Editing a minibinder against the Vibrio YopE regulator

How can one small protein satisfy exposed backbone, greasy side chains and acidic groups at once? This site on the YopE regulator from Vibrio presents all three, and each has to give up water when a partner arrives.

Target sequence: MNQQYVKAVEMLCLELGLEVPKDINEITSIKVGEQECHITEHPAGRLLMFSSLSEITQENAQIFLEVSMFSQEEKKPMVGLDPESNHAILWNQQPLVQAERHTLYQQLELLSQYYDQIQSKLALSRPENSDVQDIKPGNFNPNLFLV

Starting binder, 94 residues: NNFLDLDEEYAPALKALLEEGKLDDAAVEAFVEEARPTLDGARAAVEASGGGEDPQRLHRLALFFWRRSAYRLQRHGAPEEAVEPLFRLVEESQ

In silico complex, binder last:
């Protein structure tokens, strides 16, 4: 196991005031409130943090795409899709060679801030159960021909 | 795999409030009133230490947890008027 990765996990635990695990495994998970933050080395030489957001749907897919716009914000998280679970995954990463206590904390803080903002947007958009009503005169419903 | 819990022990009132599911103005306001003395105390500890690393770390963690508390209340339908002061306070404390 990469010693730079082991050291990075130890530094993050110290920064958060968590007891450093006796043995650092390939994945370290930190629960922060309702969010599970998963930490691993991927690809080699990079520290990846990620959290599952929700199952992707037609209604919420635009929210996830908008999050992944390019930005000058360092370590800004992005959203990917895990095709096996059909879950949207929020993630960010940094090079292990540059990892320090403050950069590791910053990475986690940004992941958590984006997680909170996205979950708030999802909550506001979800309570709608749009029932499609009958076609009115003058209003063509194109869904009648879509399959 | 290692599993660690960075639980918000200093916010047991938040946990109880969210589990109860009753987020009226009075309940949320009572919870939010705890934030100012906590953040002011953490900032005062930084000043008393002359910018010591441990007080600065604890102040950052307090900001982190109170900001997350504001989002959790908002997400669970707390009144905007009751939560807005918490967001403002966190910004002022940075």
């Amino acid at each position: 196991m990469n010693q730079q990765y082991v050291k990075a996990v130890e530094m993050l635990c110290l920064e958060l005031g968590l007891e450093v695990p006796k043995d650092i495994n390939e994945i370290t998970s930190i629960k922060v409130g309702e969010q599970e933050c998963h930490i691993t080395e991927h690809p080699a030489g990079r520290l990846l943090m990620f959290s599952s957001l929700s199952e992707i749907t037609q209604e919420n897919a635009q929210i996830f795409l908008e999050v992944s716009m390019f930005s000058q914000e360092e370590k800004k998280p992005m959203v990917g899709l895990d095709p096996e679970s059909n879950h949207a995954i929020l993630w960010n990463q940094q090079p292990l060679v540059q990892a320090e206590r403050h950069t590791l904390y910053q990475q986690l803080e940004l992941l958590s801030q984006y997680y909170d903002q996205i979950q708030s947007k999802l909550a506001l958009s979800r309570p709608e159960n749009s029932d499609v009503q009958d076609i009115k005169p003058g209003n063509f419903n194109p869904n009648l021909f879509l399959v | 795999n290692n599993f660690l819990d960075l639980d918000e022990e200093y916010a047991p009132a938040l946990k109880a409030l969210l589990e109860e599911g009753k987020l009226d103005d009075a309940a949320v306001e009572a919870f939010v009133e705890e934030a100012r003395p906590t953040l002011d105390g953490a900032r005062a500890a930084v000043e008393a230490s002359g910018g010591g690393e441990d007080p600065q770390r604890l102040h950052r963690l307090a900001l982190f947890f109170w900001r997350r508390s504001a989002y959790r209340l908002q997400r669970h339908g707390a009144p905007e008027e009751a939560v807005e002061p918490l967001f403002r306070l966190v910004e002022e404390s940075q």

Nothing here is measured in a lab: every structure and every outcome is a computed prediction. In the starting model, the binder's first strand pairs with a target strand, while its third helix lies across the neighbouring helices and loops. Each variant is built on, and compared with, the best design so far, called the reference. All edits are to the binder.

1. With F3V and L61R, predicted binding gets much worse. Phe3, on the binder's strand, lies against target Ser29 and Lys31, which valine scarcely reaches. On the third helix, arginine trades Leu61's nonpolar contact with target Leu16 for a hydrogen bond to that residue's backbone. Binder Asn2 also loses part of its hold. Lost nonpolar contact is a plausible cause, though either edit could be responsible.

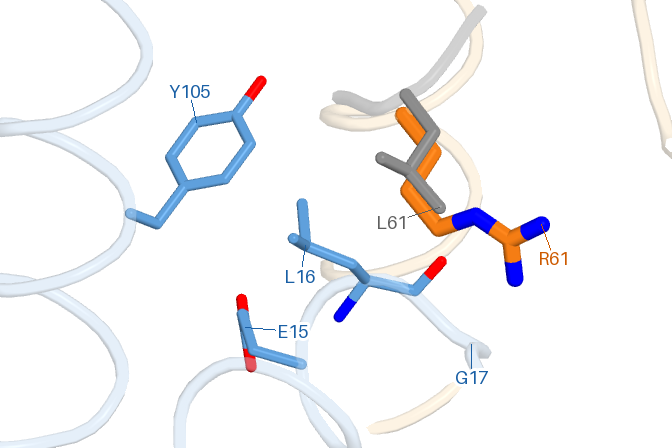
L61R beside target Glu15, Leu16, Gly17 and Tyr105, with the old side chain gray, the new one orange and target residues blue. Each close-up shows one of several predicted models, with close polar atoms joined by dashes; the text goes by what most predictions agree on, which may be fewer bonds.

2. R57I with L61V is predicted to be strongly unfavorable for binding. Isoleucine takes Arg57's charge away from the similarly charged target Arg101 and shifts its contact from target Glu15 to Leu16 and Gly17. Binder Glu53 gains a salt bridge to Arg101. Valine, however, only grazes target Leu16, and that shortfall may outweigh the better charge pairing.

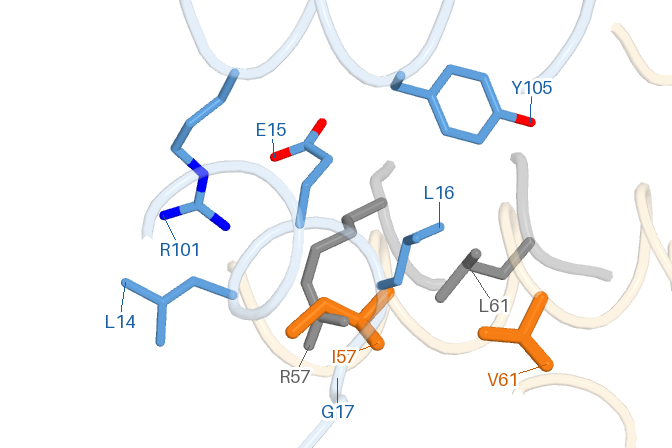
R57I and L61V near target Glu15, Leu16, Gly17 and Arg101.

3. Next come L4K and R75V; binding drops sharply, per the model, which cannot place this variant reliably. In the reference, Leu4 sits among target Leu18, Pro21 and Ile30, an awkward home for a charge. Arg75, on the third helix, forms salt bridges with target Glu34 and Asp116, which valine cannot do.

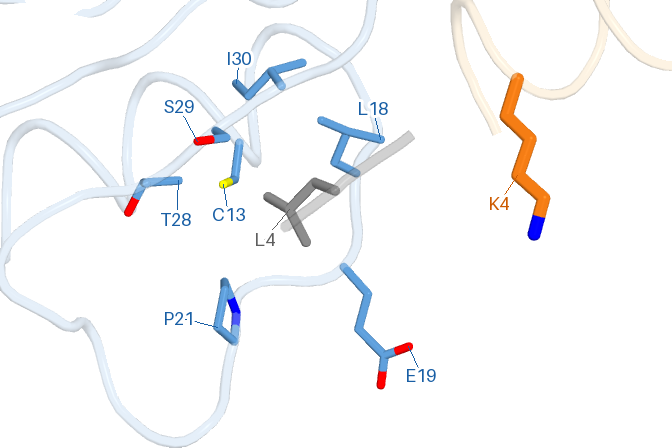
L4K laid onto the reference pose, near target Leu18, Pro21 and Ile30.

4. D5F and Q74A make predicted binding much weaker. Phenylalanine touches target Lys31 as Asp5 does, but offers it no opposite charge. Alanine gives up Gln74's faint contact with target Ser120, at the edge of the helical interface. These modest changes do not readily explain so large a loss.

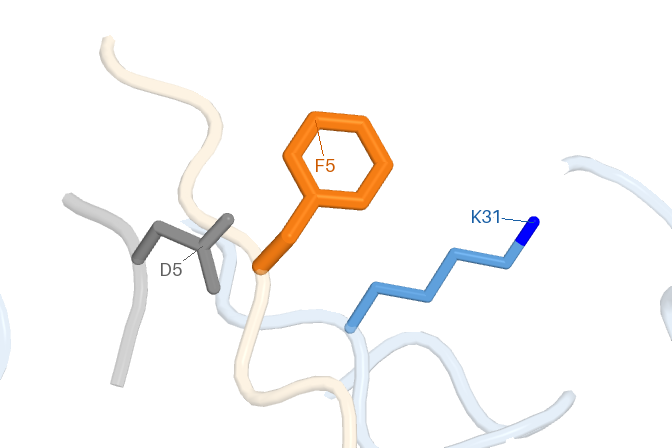
D5F beside target Lys31.

5. The variant carrying L4N and F65W is seemingly a far weaker binder, with no dependable modelled position. Asparagine puts a polar amide where Leu4 meets nonpolar target side chains, echoing the difficulty with lysine. Phe65 has no consistent target contact, so the bulkier tryptophan might instead disturb the binder's own fold.

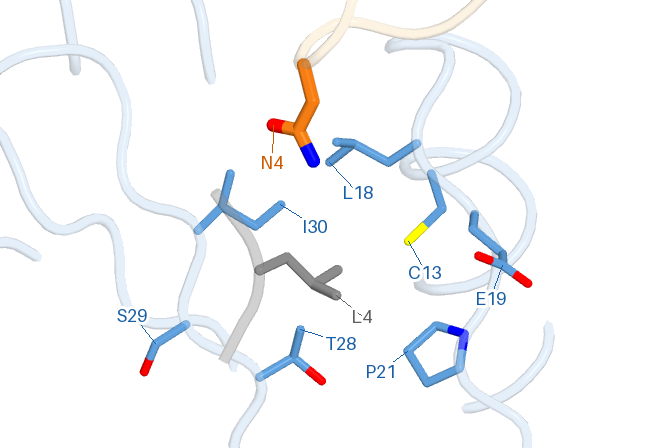
L4N laid onto the reference pose, near target Leu18, Pro21 and Ile30.

6. When it comes to R72A and R75E, predicted binding gets worse. Alanine removes Arg72's salt bridge to target Glu34. Glutamate removes Arg75's bridges to target Glu34 and Asp116 and sets a negative charge near Asp116. Both edits plausibly work against an acidic patch that suits positive partners.

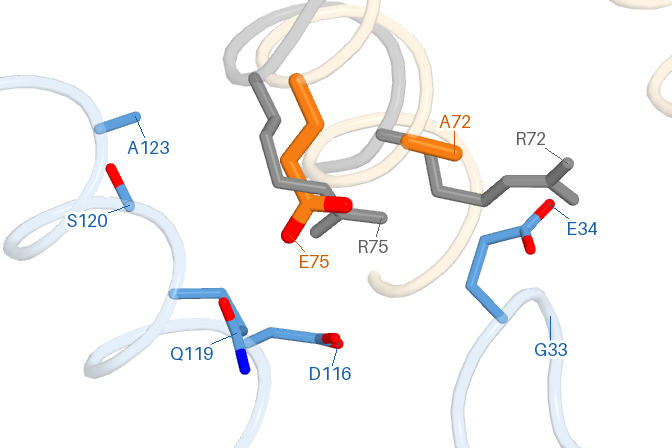
R72A and R75E near target Glu34, Asp116 and Gln119.

7. L61I with H76Q is highly unfavorable in the prediction, and no trustworthy complex emerges. In the reference, Leu61 meets target Leu16 and His76 rests against target Glu34. Isoleucine is as greasy as leucine but branches nearer the backbone, so shape may matter at position 61. The loss of the histidine ring could also contribute.

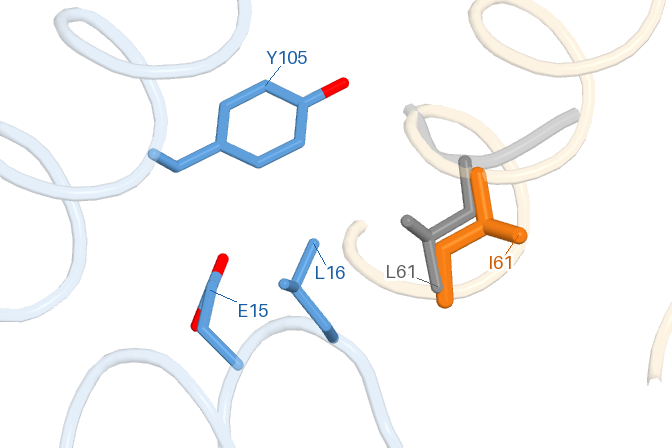
L61I near target Glu15, Leu16 and Tyr105.

8. With F65V and R75L, binding falls steeply, per the model, and the binder's placement becomes uncertain. Leucine cannot replace Arg75's charge pairing with target Glu34 and Asp116, any more than valine or glutamate can. Shrinking Phe65, which has no regular target partner, may also loosen the binder internally.

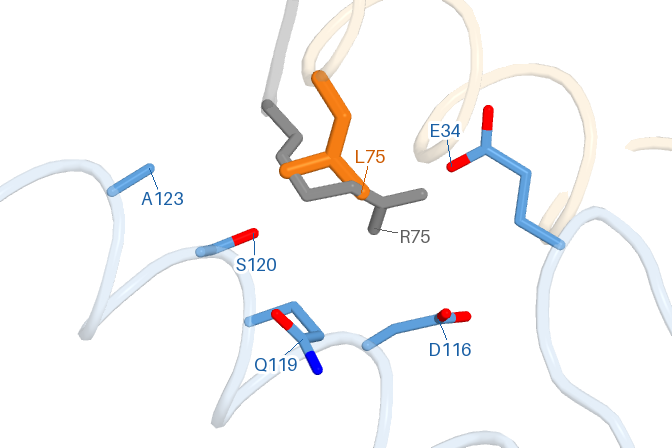
R75L near target Glu34, Asp116 and Gln119.

9. N2I and E8L make predicted binding weaker. Asn2, at the start of the binder's strand, hydrogen-bonds to the backbone of target Asp23 and Asn25. Isoleucine loses those bonds and the backbone pairing with target Ile27, keeping contact with Pro21 and Ser29. Loop position 8 stays clear of the target, so the missing amide is the likelier cause.

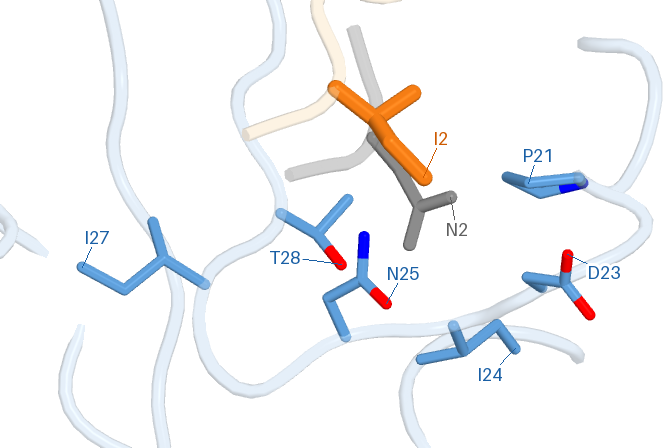
N2I near target Pro21, Asp23, Asn25 and Ile27.

10. The F3Y and A13V variant is seemingly a stronger binder and becomes the reference. Tyrosine keeps Phe3's ring against target Lys31, loses contact with Ser29 and adds a hydrogen bond to Glu36. Binder Asp7 gains a bond to the backbone of target Gly33, while binder Arg68 loses its bonds to target Val32, Gln35 and Ser112. The new hydroxyl may help, but so may Val13, in the first helix and away from the target.

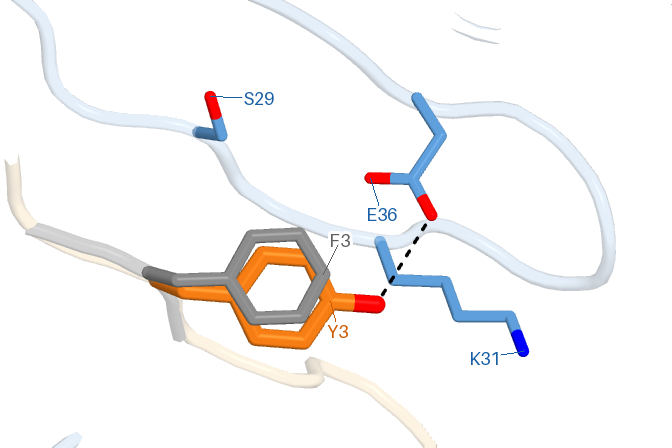
F3Y beside target Ser29, Lys31 and Glu36.

11. With N2S and D5G, predicted binding gets far worse, leaving no reliable bound arrangement. Serine is probably too short to reproduce Asn2's hydrogen bonds to target Asp23, Asn25 and Thr28. Glycine removes Asp5's side chain from beside target Lys31 and adds flexibility, which may loosen the paired strand.

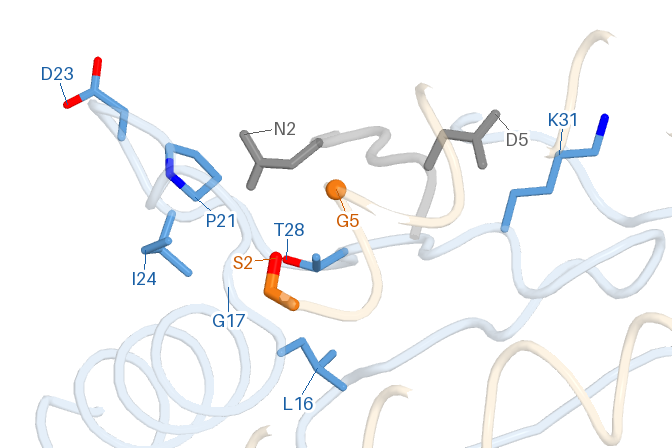
N2S and D5G laid onto the reference pose, near target Pro21, Asp23, Thr28 and Lys31.

12. L61F with F64I is predicted to be very unfavorable, and the model finds no convincing fit. In the reference, Phe64's ring spans target Val32, Tyr105, Glu109 and Ser112, a surface isoleucine would struggle to cover. A ring at position 61 may crowd target Leu16. Exchanging aromatic and aliphatic side chains between these positions keeps the greasiness but changes the shape.

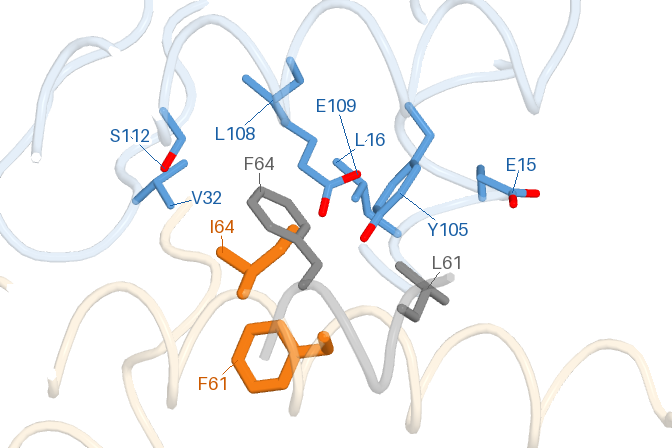
L61F and F64I near target Leu16, Val32, Tyr105, Glu109 and Ser112.

13. Given L18I and F64L, binding drops heavily, per the model. Leucine loses Phe64's contact with target Val32 and only brushes Tyr105, Glu109 and Ser112. Binder position 18, in the first helix, makes no lasting target contact in either form. The broad ring therefore looks important, although an effect on the fold cannot be excluded.

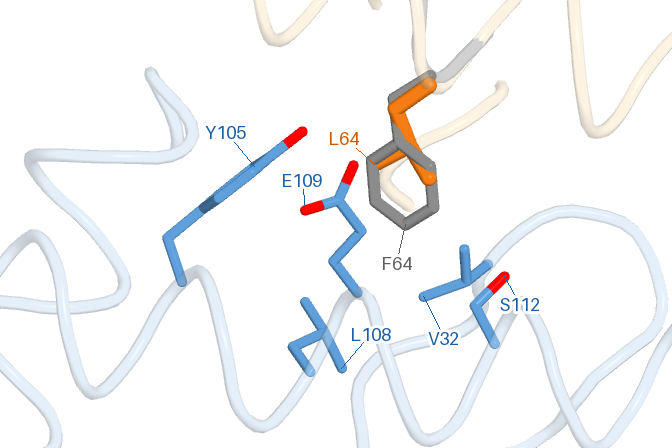
F64L near target Val32, Tyr105, Glu109 and Ser112.

14. E8A and Y10R make predicted binding stronger, and both join F3Y and A13V in the reference. These positions lie in the loop after the binder's strand, and neither engages the target before or after, so contacts do not explain the gain. The binder becomes less negative, which might suit an acidic target.

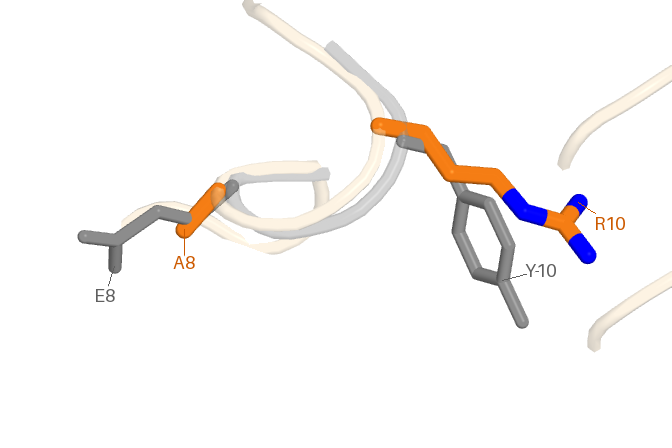
E8A and Y10R, with no target residue close enough to draw.

15. The variant with E29R and L58Q is seemingly a stronger binder again, and both edits are carried forward. Position 29 lies in the binder's second helix and position 58 in its third, with no persistent target contact for old or new side chains. A further shift toward positive charge or a subtle change in the fold could be responsible.

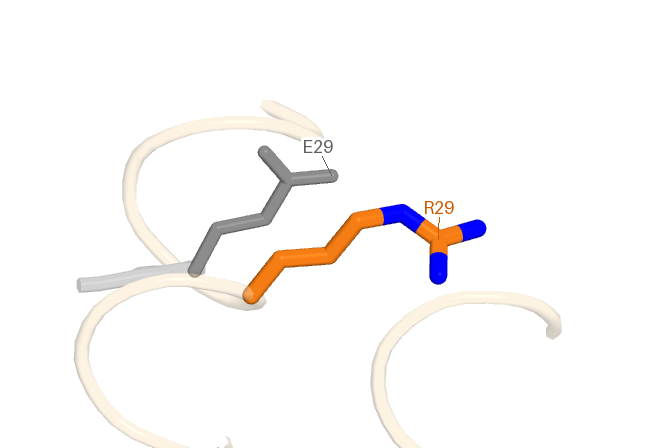
E29R, with no target residue close enough to draw.

16. As for A27S and E34K, predicted binding stays about where it was, and the reference is unchanged. Both positions are on the binder's second helix, out of the target's reach. Binder Arg72 gains a contact with target Gly33, to no evident benefit. Since this variant also adds positive charge, net charge alone seems an incomplete explanation for the earlier gains.

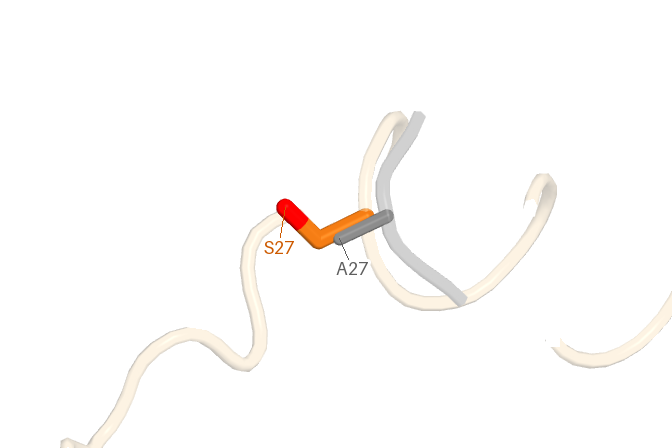
A27S, with no target residue close enough to draw.

The best design overall is variant 15, carrying F3Y, E8A, Y10R, A13V, E29R and L58Q. It is predicted to bind far better than the start, with a confidently modelled interface.

Final binder: NNYLDLDAERAPVLKALLEEGKLDDAAVRAFVEEARPTLDGARAAVEASGGGEDPQRQHRLALFFWRRSAYRLQRHGAPEEAVEPLFRLVEESQ

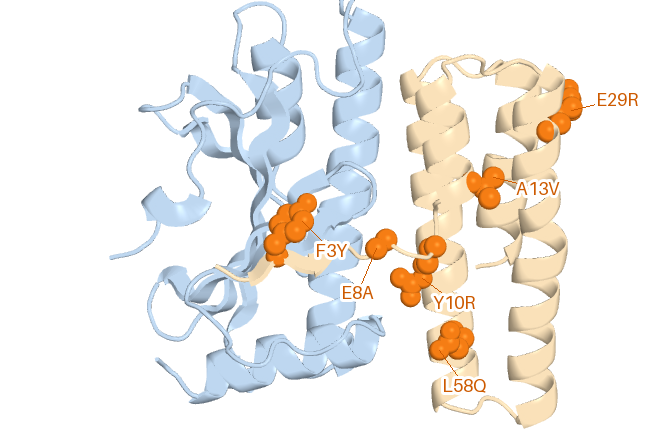
The final complex, with the target pale blue, the binder pale orange and side chains that differ from the start as orange spheres.

Of the retained edits, only Tyr3 touches the target. In the final model it rests on target Ser29 without the Glu36 hydrogen bond, so that bond is a doubtful explanation for its success. Because every variant pairs edits, the preferences at individual positions remain inferences.

Along the binder's strand, the predictions favor preserving the backbone pairing with target Ile27, Ser29 and Lys31. That goes with a hydrogen-bonding Asn2, an aromatic ring at position 3 and Asp5 beside target Lys31. It also goes with nonpolar Leu4 and the unedited Leu6, which together cover target Leu16, Leu18, Pro21, Ile30 and Val32.

On the third helix, they favor Leu61 against target Leu16, the broad ring of Phe64 between target Val32 and Tyr105, and positive Arg72 and Arg75 at the patch formed by target Glu34 and Asp116. Binder Arg60 and Arg67, never edited, pair with target Glu15 and Glu109. The modelled results argue against polar side chains at position 4, reshaping positions 61 and 64, and neutral or acidic replacements at position 75. They favor keeping this interface intact while exploring the positions around it.